# Mutating a minibinder against a Bacteroidota ABM domain-containing protein

Target, possibly one domain of the full protein: MKNLKTDKIITLAELTIHPEFVEEVLPLANDTRKHILLEEGCESFSLLRKTDNPNVLVIFATYTSKQTYEWHLEQEYVKQFFAFLEGKLTEKPRMSYLGEL

Starting minibinder, 76 residues: QEISPEDEELINFILAFWEALRTGSQAELQAKARKFRELKRKYSPETFRRVIEEIRRRAGESPSELEEFLEEIRRR

The predicted pose of the binder on its target:
Amino acid sequence: MKNLKTDKIITLAELTIHPEFVEEVLPLANDTRKHILLEEGCESFSLLRKTDNPNVLVIFATYTSKQTYEWHLEQEYVKQFFAFLEGKLTEKPRMSYLGEL
Amino acid sequence: QEISPEDEELINFILAFWEALRTGSQAELQAKARKFRELKRKYSPETFRRVIEEIRRRAGESPSELEEFLEEIRRR
């Protein structure tokens, strides 16, 4: 009973992209989402952008466990996405890990 | 190979998921992805291979994007 909700990994990533690069990042982000949505361990994956600053992409996702989250991080499509971002962000990705209330 | 009613339902789902990936809302994508995971647990890899081959046969000359999706579905 102790881990009904607590084994999941809930992530919030904010990617602040230089305005000159944001439009070329969007297609790759969409394509990467297609792969992530097929992951057995990915319960949800939302690709969003801030309405008050559309250069900020927001990724809100839930993985079934630490193991499935770590597996996700090792996928080539994830690595390629973050490699593509090199030199295109105004700051490092802001990562937050969340708990359900 | 003969396509059962269950195979046909899976074919229809796969094509609907493909369409949602192109044009669907975030909510629709989440619902399709959840159902896809349920179907992967329900059906064997052989069933997925059979229905994917039937989709390829019906499509004839399919777009490369659809073929990439079908191959990834097969692998997962």

The target site runs from a helix bearing R33, K34, H35, L37 and L38, through a loop containing E39, E40 and C42, into a strand spanning E43 to L48. Binder helix 2 meets all three segments, while side chains from helices 1 and 4 gather around target K34, H35 and L38.

All structures and outcomes here are computational predictions, evaluated at the interface, rather than measurements.

## Round 1: Q26E

Binder Q26, on helix 2, touches target S46 and hydrogen-bonds to R33 and the F45 and L47 backbone. The mutation ranks lower and is dropped. Glutamate forms a salt bridge with R33 but loses the F45 bond, apparently a poor trade in this setting.

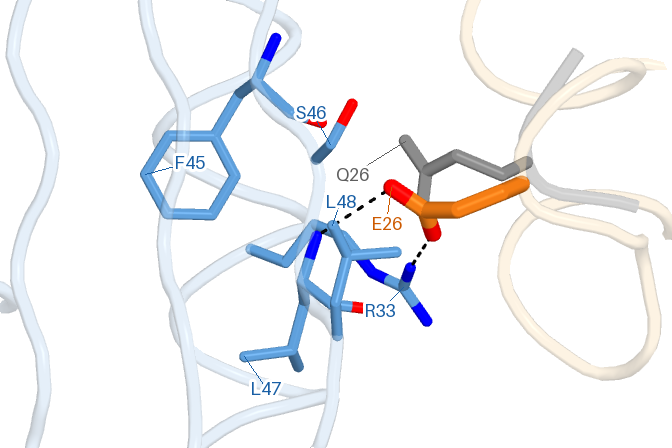
Q26E near target R33 and F45 to L48, with the old side chain gray, the new one orange and target residues blue. These views use one predicted model apiece and draw its polar contacts as dashes; the description keeps to bonds found in a majority of the models.

## Round 2: Q30I

One turn along, binder Q30 rests against target S44 and hydrogen-bonds to the F45 backbone. The calculation disfavors isoleucine. It still meets S44, but binder positions 30 and 26 both lose their F45 bonds, suggesting that this strand needs a polar partner.

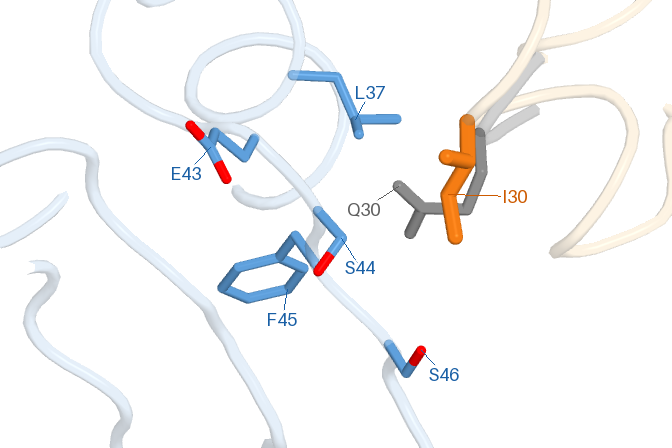
Q30I beside target L37 and E43 to S46.

## Round 3: Q30N

The same glutamine, facing target S44 and F45, is shortened by one carbon. This is predicted to stabilize the complex greatly and becomes the baseline. Asparagine keeps both contacts and adds a hydrogen bond to target S46. The shorter amide probably fits the strand better.

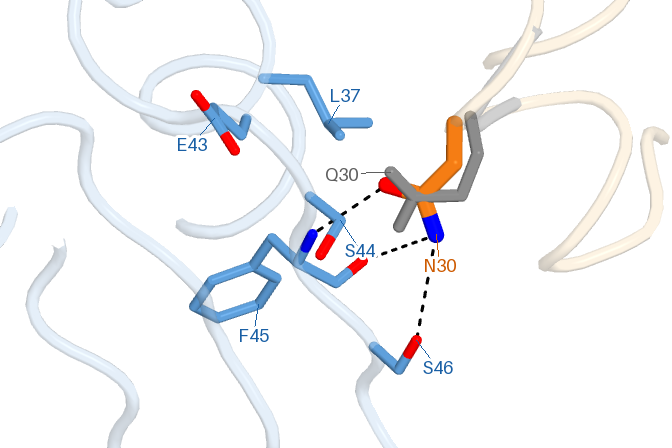
Q30N beside target S44, F45 and S46.

## Round 4: Q26G, A33V, F36Y

On binder helix 2, Q26 links target R33 and the strand, A33 touches target L37, and F36 meets target L38. The variant ranks far lower and cannot be placed reliably. Glycine removes a bonding side chain and may loosen the helix, while valine may crowd L37, but their effects are not separated.

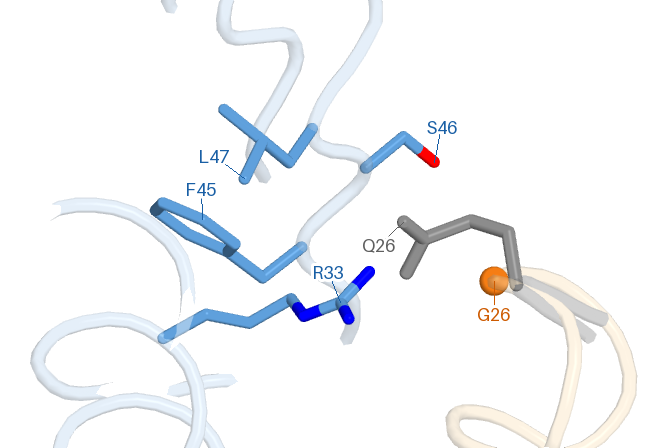
Q26G near target R33, F45, S46 and L47.

## Round 5: E72D, R75S

On binder helix 4, E72 hydrogen-bonds to target H35 and lies against H35 and L38; binder R75 has no lasting target contact. The pair outperforms the baseline in silico and is carried forward. D72 retains the H35 bond and L38 contact, while binder R76 loses its bond to target Y77. These contacts do not explain the gain, and neither mutation can be credited alone.

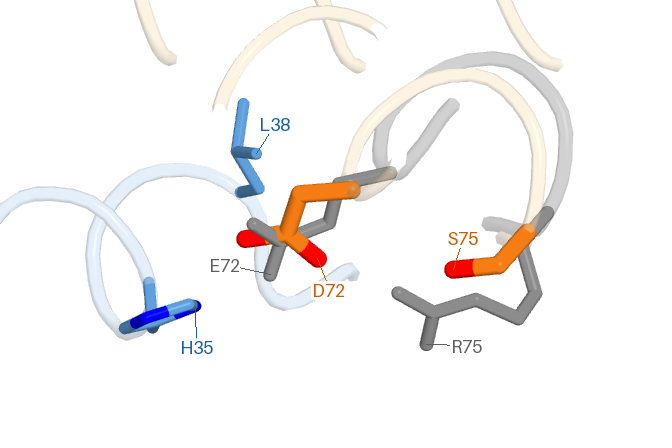
E72D and R75S with target H35 and L38.

## Round 6: L29R, N30Y, R76N

Binder L29 touches target R33 and L37. Binder N30 meets target S44 and F45, though its S46 bond is absent from this baseline. The binder's terminal R76 bonds to the target H35 backbone and touches L38. The combination is strongly disfavored, and no dependable binding arrangement emerges. Larger side chains on helix 2 and a shorter reach at the terminus could each contribute.

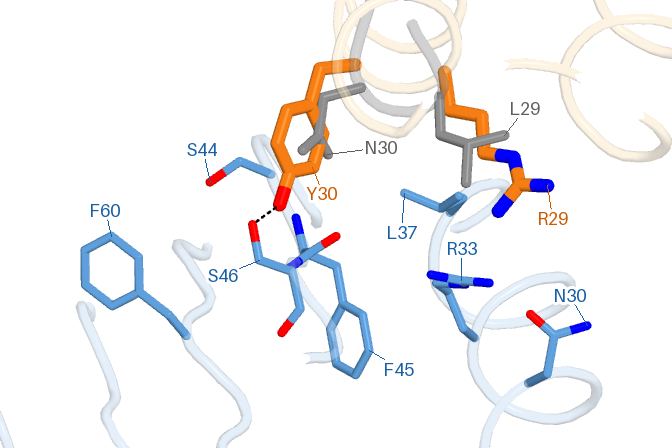
Binder mutations N30Y and L29R near target R33, L37 and S44 to S46.

## Round 7: L21I, Q26E, R76Q

Binder L21, on helix 1, touches target K34; binder Q26 bonds to target R33 and F45, and binder R76 to target H35. Together the mutations are predicted to destabilize the complex sharply. I21 keeps its contact, and E26 pairs with R33 and the target L47 backbone. Q76 loses the H35 bond and binder I73 leaves target L38, so a loosened terminus is a plausible cause.

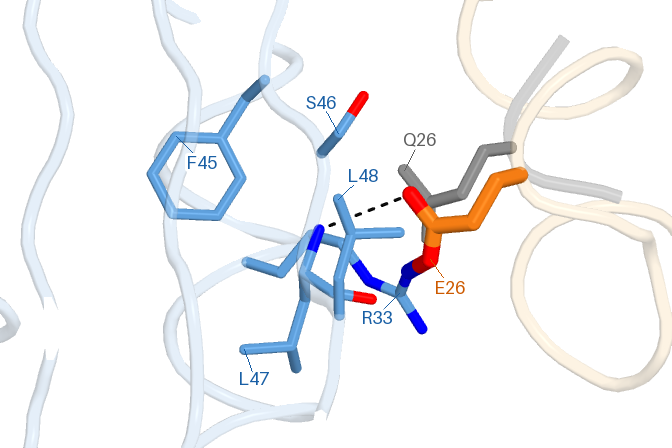
Q26E with target R33 and F45 to L48.

## Round 8: I73R, R76L

Binder I73 and R76 both lie against target L38, with R76 also bonding to the H35 backbone. This variant ranks far below the baseline. R73 only grazes L38, and L76 has no persistent partner. The likely costs are poorer nonpolar cover for L38 and the missing hydrogen bond.

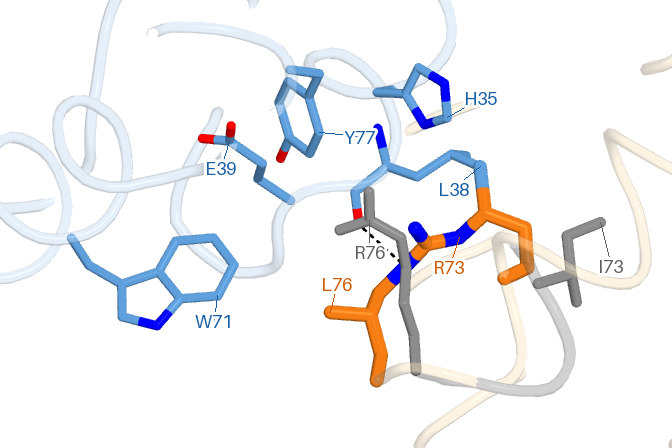
R76L and I73R near target H35, L38 and Y77.

## Round 9: E8S, N12S, Q26R

Binder E8 and N12, on helix 1, make no regular target contact, whereas Q26 engages target R33, F45 and S46. The calculation strongly disfavors the trio. R26 keeps only the S46 contact. Repulsion from R33 is a reasonable suspect, although the serines could also weaken their helix.

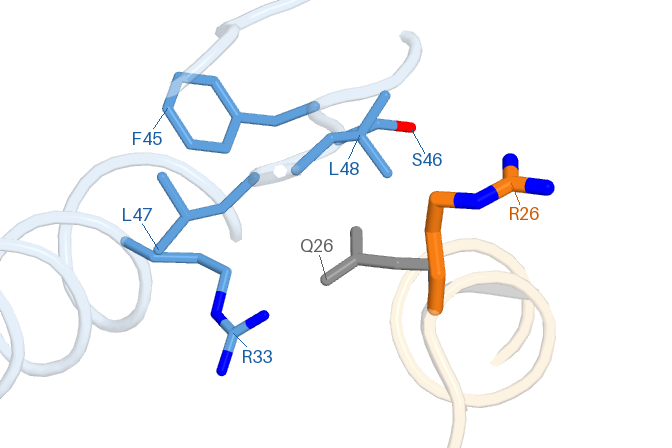
Q26R beside target R33 and F45 to L48.

## Round 10: R37L

Binder R37, on helix 2, lies along target E40 and E43 and hydrogen-bonds to the C42 and E43 backbone. Leucine underperforms by a wide margin in silico. Only its E40 contact remains; elsewhere, binder F69 and D72 lose target L38, and D72 loses its bond to target H35. Arginine's charge and hydrogen-bond donors suit this acidic stretch and may hold the whole binder in position.

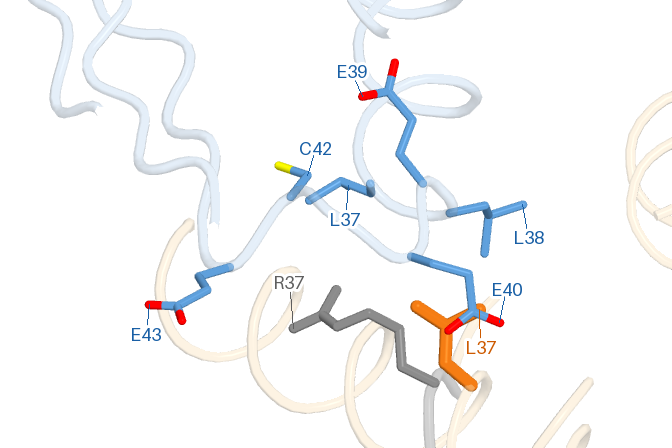
R37L near target E40, C42 and E43.

## Round 11: N30W

Binder N30 touches target S44 and bonds to the F45 backbone. With tryptophan, the design ranks much lower. The new residue keeps an F45 bond and spreads across S44 to S46, so lost contacts do not explain the drop. Its bulk may strain the fit.

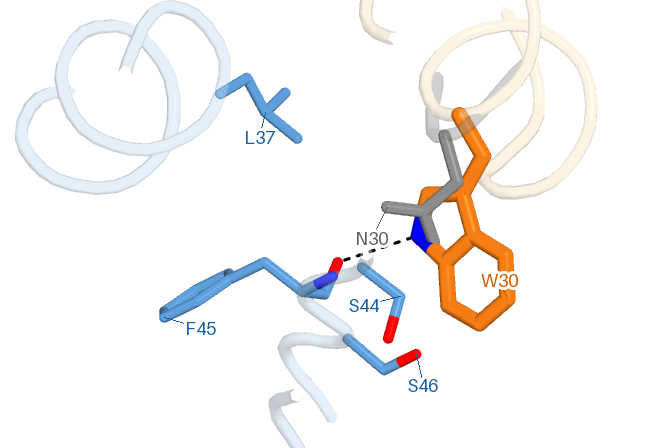
N30W against target L37 and S44 to S46.

## Round 12: Q26E, L29I, F36Y

Binder Q26 engages target R33, F45 and S46, binder L29 meets target R33 and L37, and binder F36 touches target L38. The calculation favors this set, which becomes the baseline. E26 forms a salt bridge with R33, touches target S46 and L47, and bonds to the L47 backbone. I29 keeps only R33, Y36 stays on L38, and binder W18 gains target K34. Since Q26E alone ranks lower in round 1, its value may depend on its neighbors, or the other mutations may outweigh its cost.

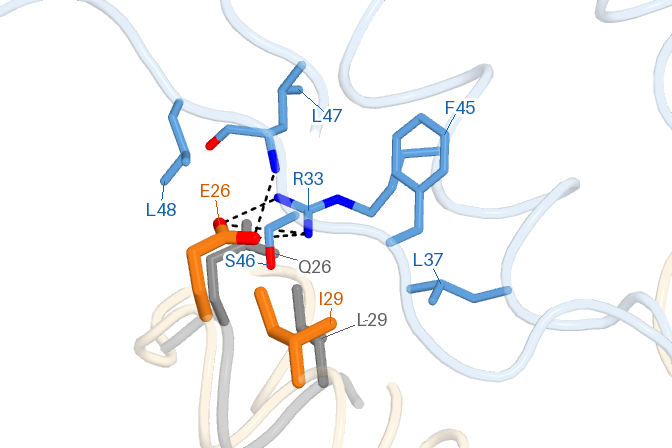
Q26E and L29I with target R33, L37 and F45 to L48.

## Round 13: Y36L, L66V, R76Q

Binder Y36 and R76 touch target L38, and R76 bonds to the H35 and L38 backbone. Binder L66, on helix 4, has no stable target partner. A large destabilization is predicted. L36 and Q76 merely brush the target, V66 remains unengaged, and binder I29 loses target R33. The shorter side chains probably leave L38 poorly enclosed.

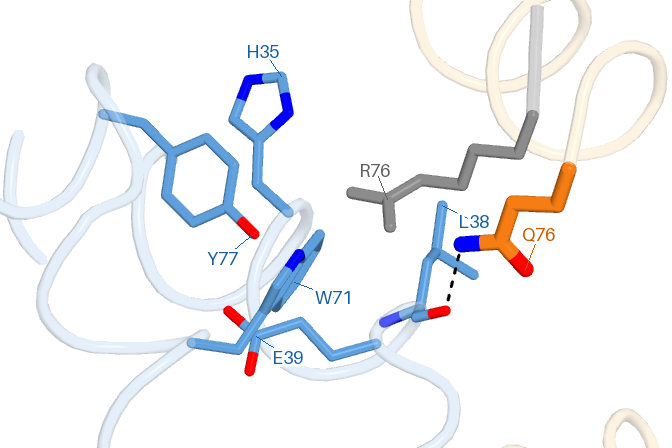
R76Q near target H35, L38 and E39.

## Round 14: I29L, Y36L, D72E

Binder I29 touches target R33, binder Y36 and D72 meet target L38, and D72 bonds to target H35. The variant ranks lower. L29 and E72 regain their earlier contacts, but L36 hardly reaches L38. Among other shifts, binder R76 gains a bond to target Y77 but no longer rests on L38. Losing the ring at 36 may matter, though it is not tested alone.

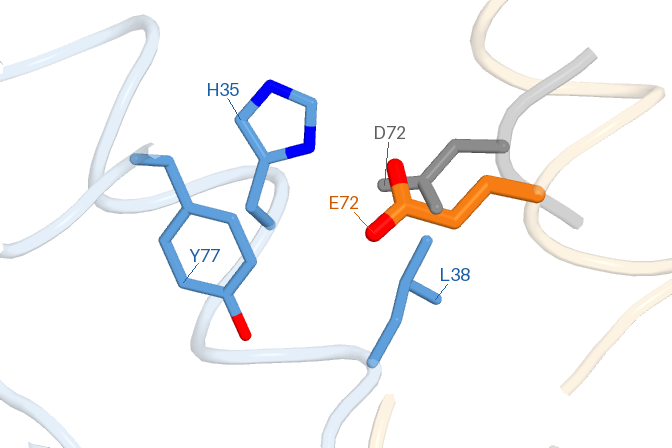
D72E with target H35, L38 and Y77.

## Round 15: E26F, R76F

Binder E26 pairs with target R33 and the L47 backbone, while binder R76 bonds to the target H35 and L38 backbone. The double mutation underperforms heavily in silico. F26 lies against target S46 and L48, and F76 against target L38, E39 and Y77. Nonpolar contact apparently cannot replace the lost salt bridge and hydrogen bonds.

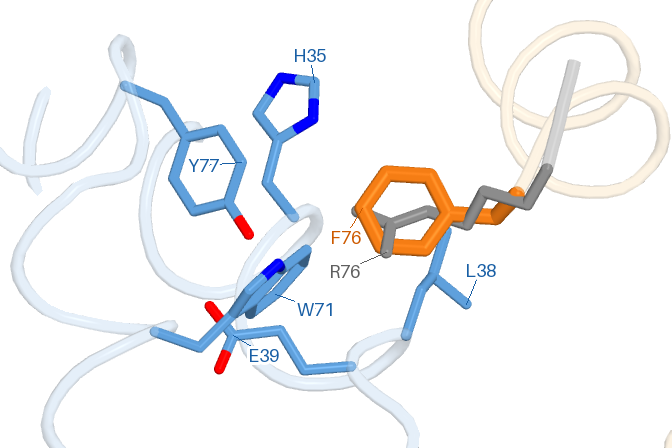
R76F near target L38, E39 and Y77.

## Round 16: N30E, R37E

Binder N30 and R37 both bond to the target backbone, the first at F45 and the second at C42 and E43. The pair ranks far lower, with no trustworthy placement on the target. Added negative charge near target E40 and E43 probably causes repulsion, and glutamate cannot donate hydrogen bonds as arginine does.

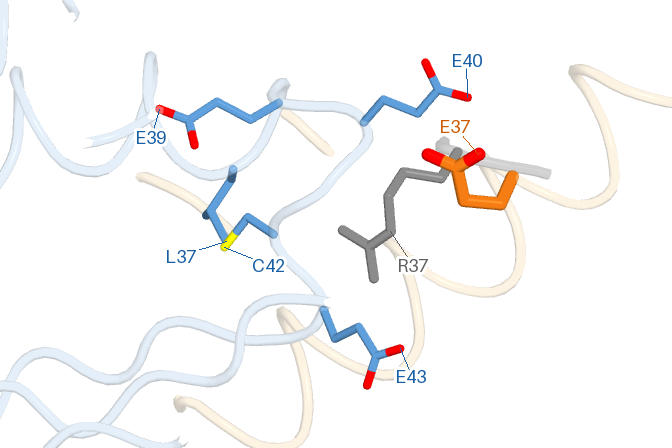
R37E laid onto the earlier design's pose, near target E39, E40, C42 and E43.

## The resulting design

The best design comes from round 12 and carries Q26E, L29I, Q30N, F36Y, E72D and R75S. It ranks far above the start, with a confidently predicted interface.

Final sequence: QEISPEDEELINFILAFWEALRTGSEAEINAKARKYRELKRKYSPETFRRVIEEIRRRAGESPSELEEFLEDIRSR

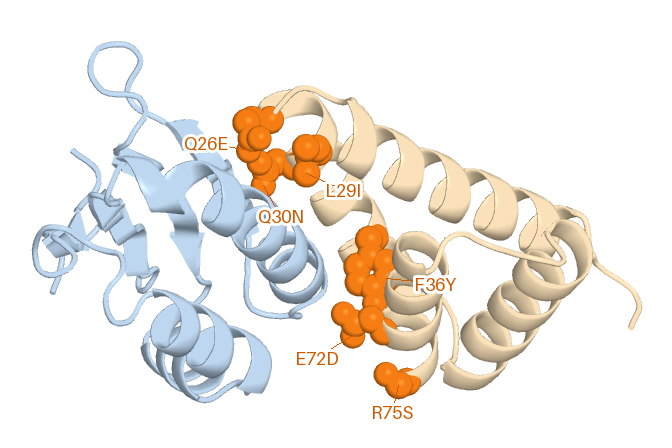
The final complex, with the target pale blue, the binder pale orange and side chains that differ from the start as orange spheres.

## What the predictions favor

Along the target's strand and acidic loop, the predictions favor polar side chains that reach the backbone. Single mutations give the clearest support to a compact asparagine at binder position 30 and an arginine at 37. Position 26 suits glutamine or, alongside binder I29 and Y36, a glutamate paired with target R33.

On the target helix, the favored design surrounds L38 with the binder's F17, Y36, F69 and I73. Binder A33 meets target L37, binder W18 and L21 meet target K34, and binder D72 and R76 hydrogen-bond to target H35. Support for an aromatic ring at 36 and arginine at 76 comes only from combined mutations.

The calculations argue against isoleucine or bulky rings at binder position 30 and against replacing R37. Less directly, they discourage glycine, arginine or phenylalanine at 26, and changes that uncover target L38 or remove the terminal arginine's hydrogen bonds.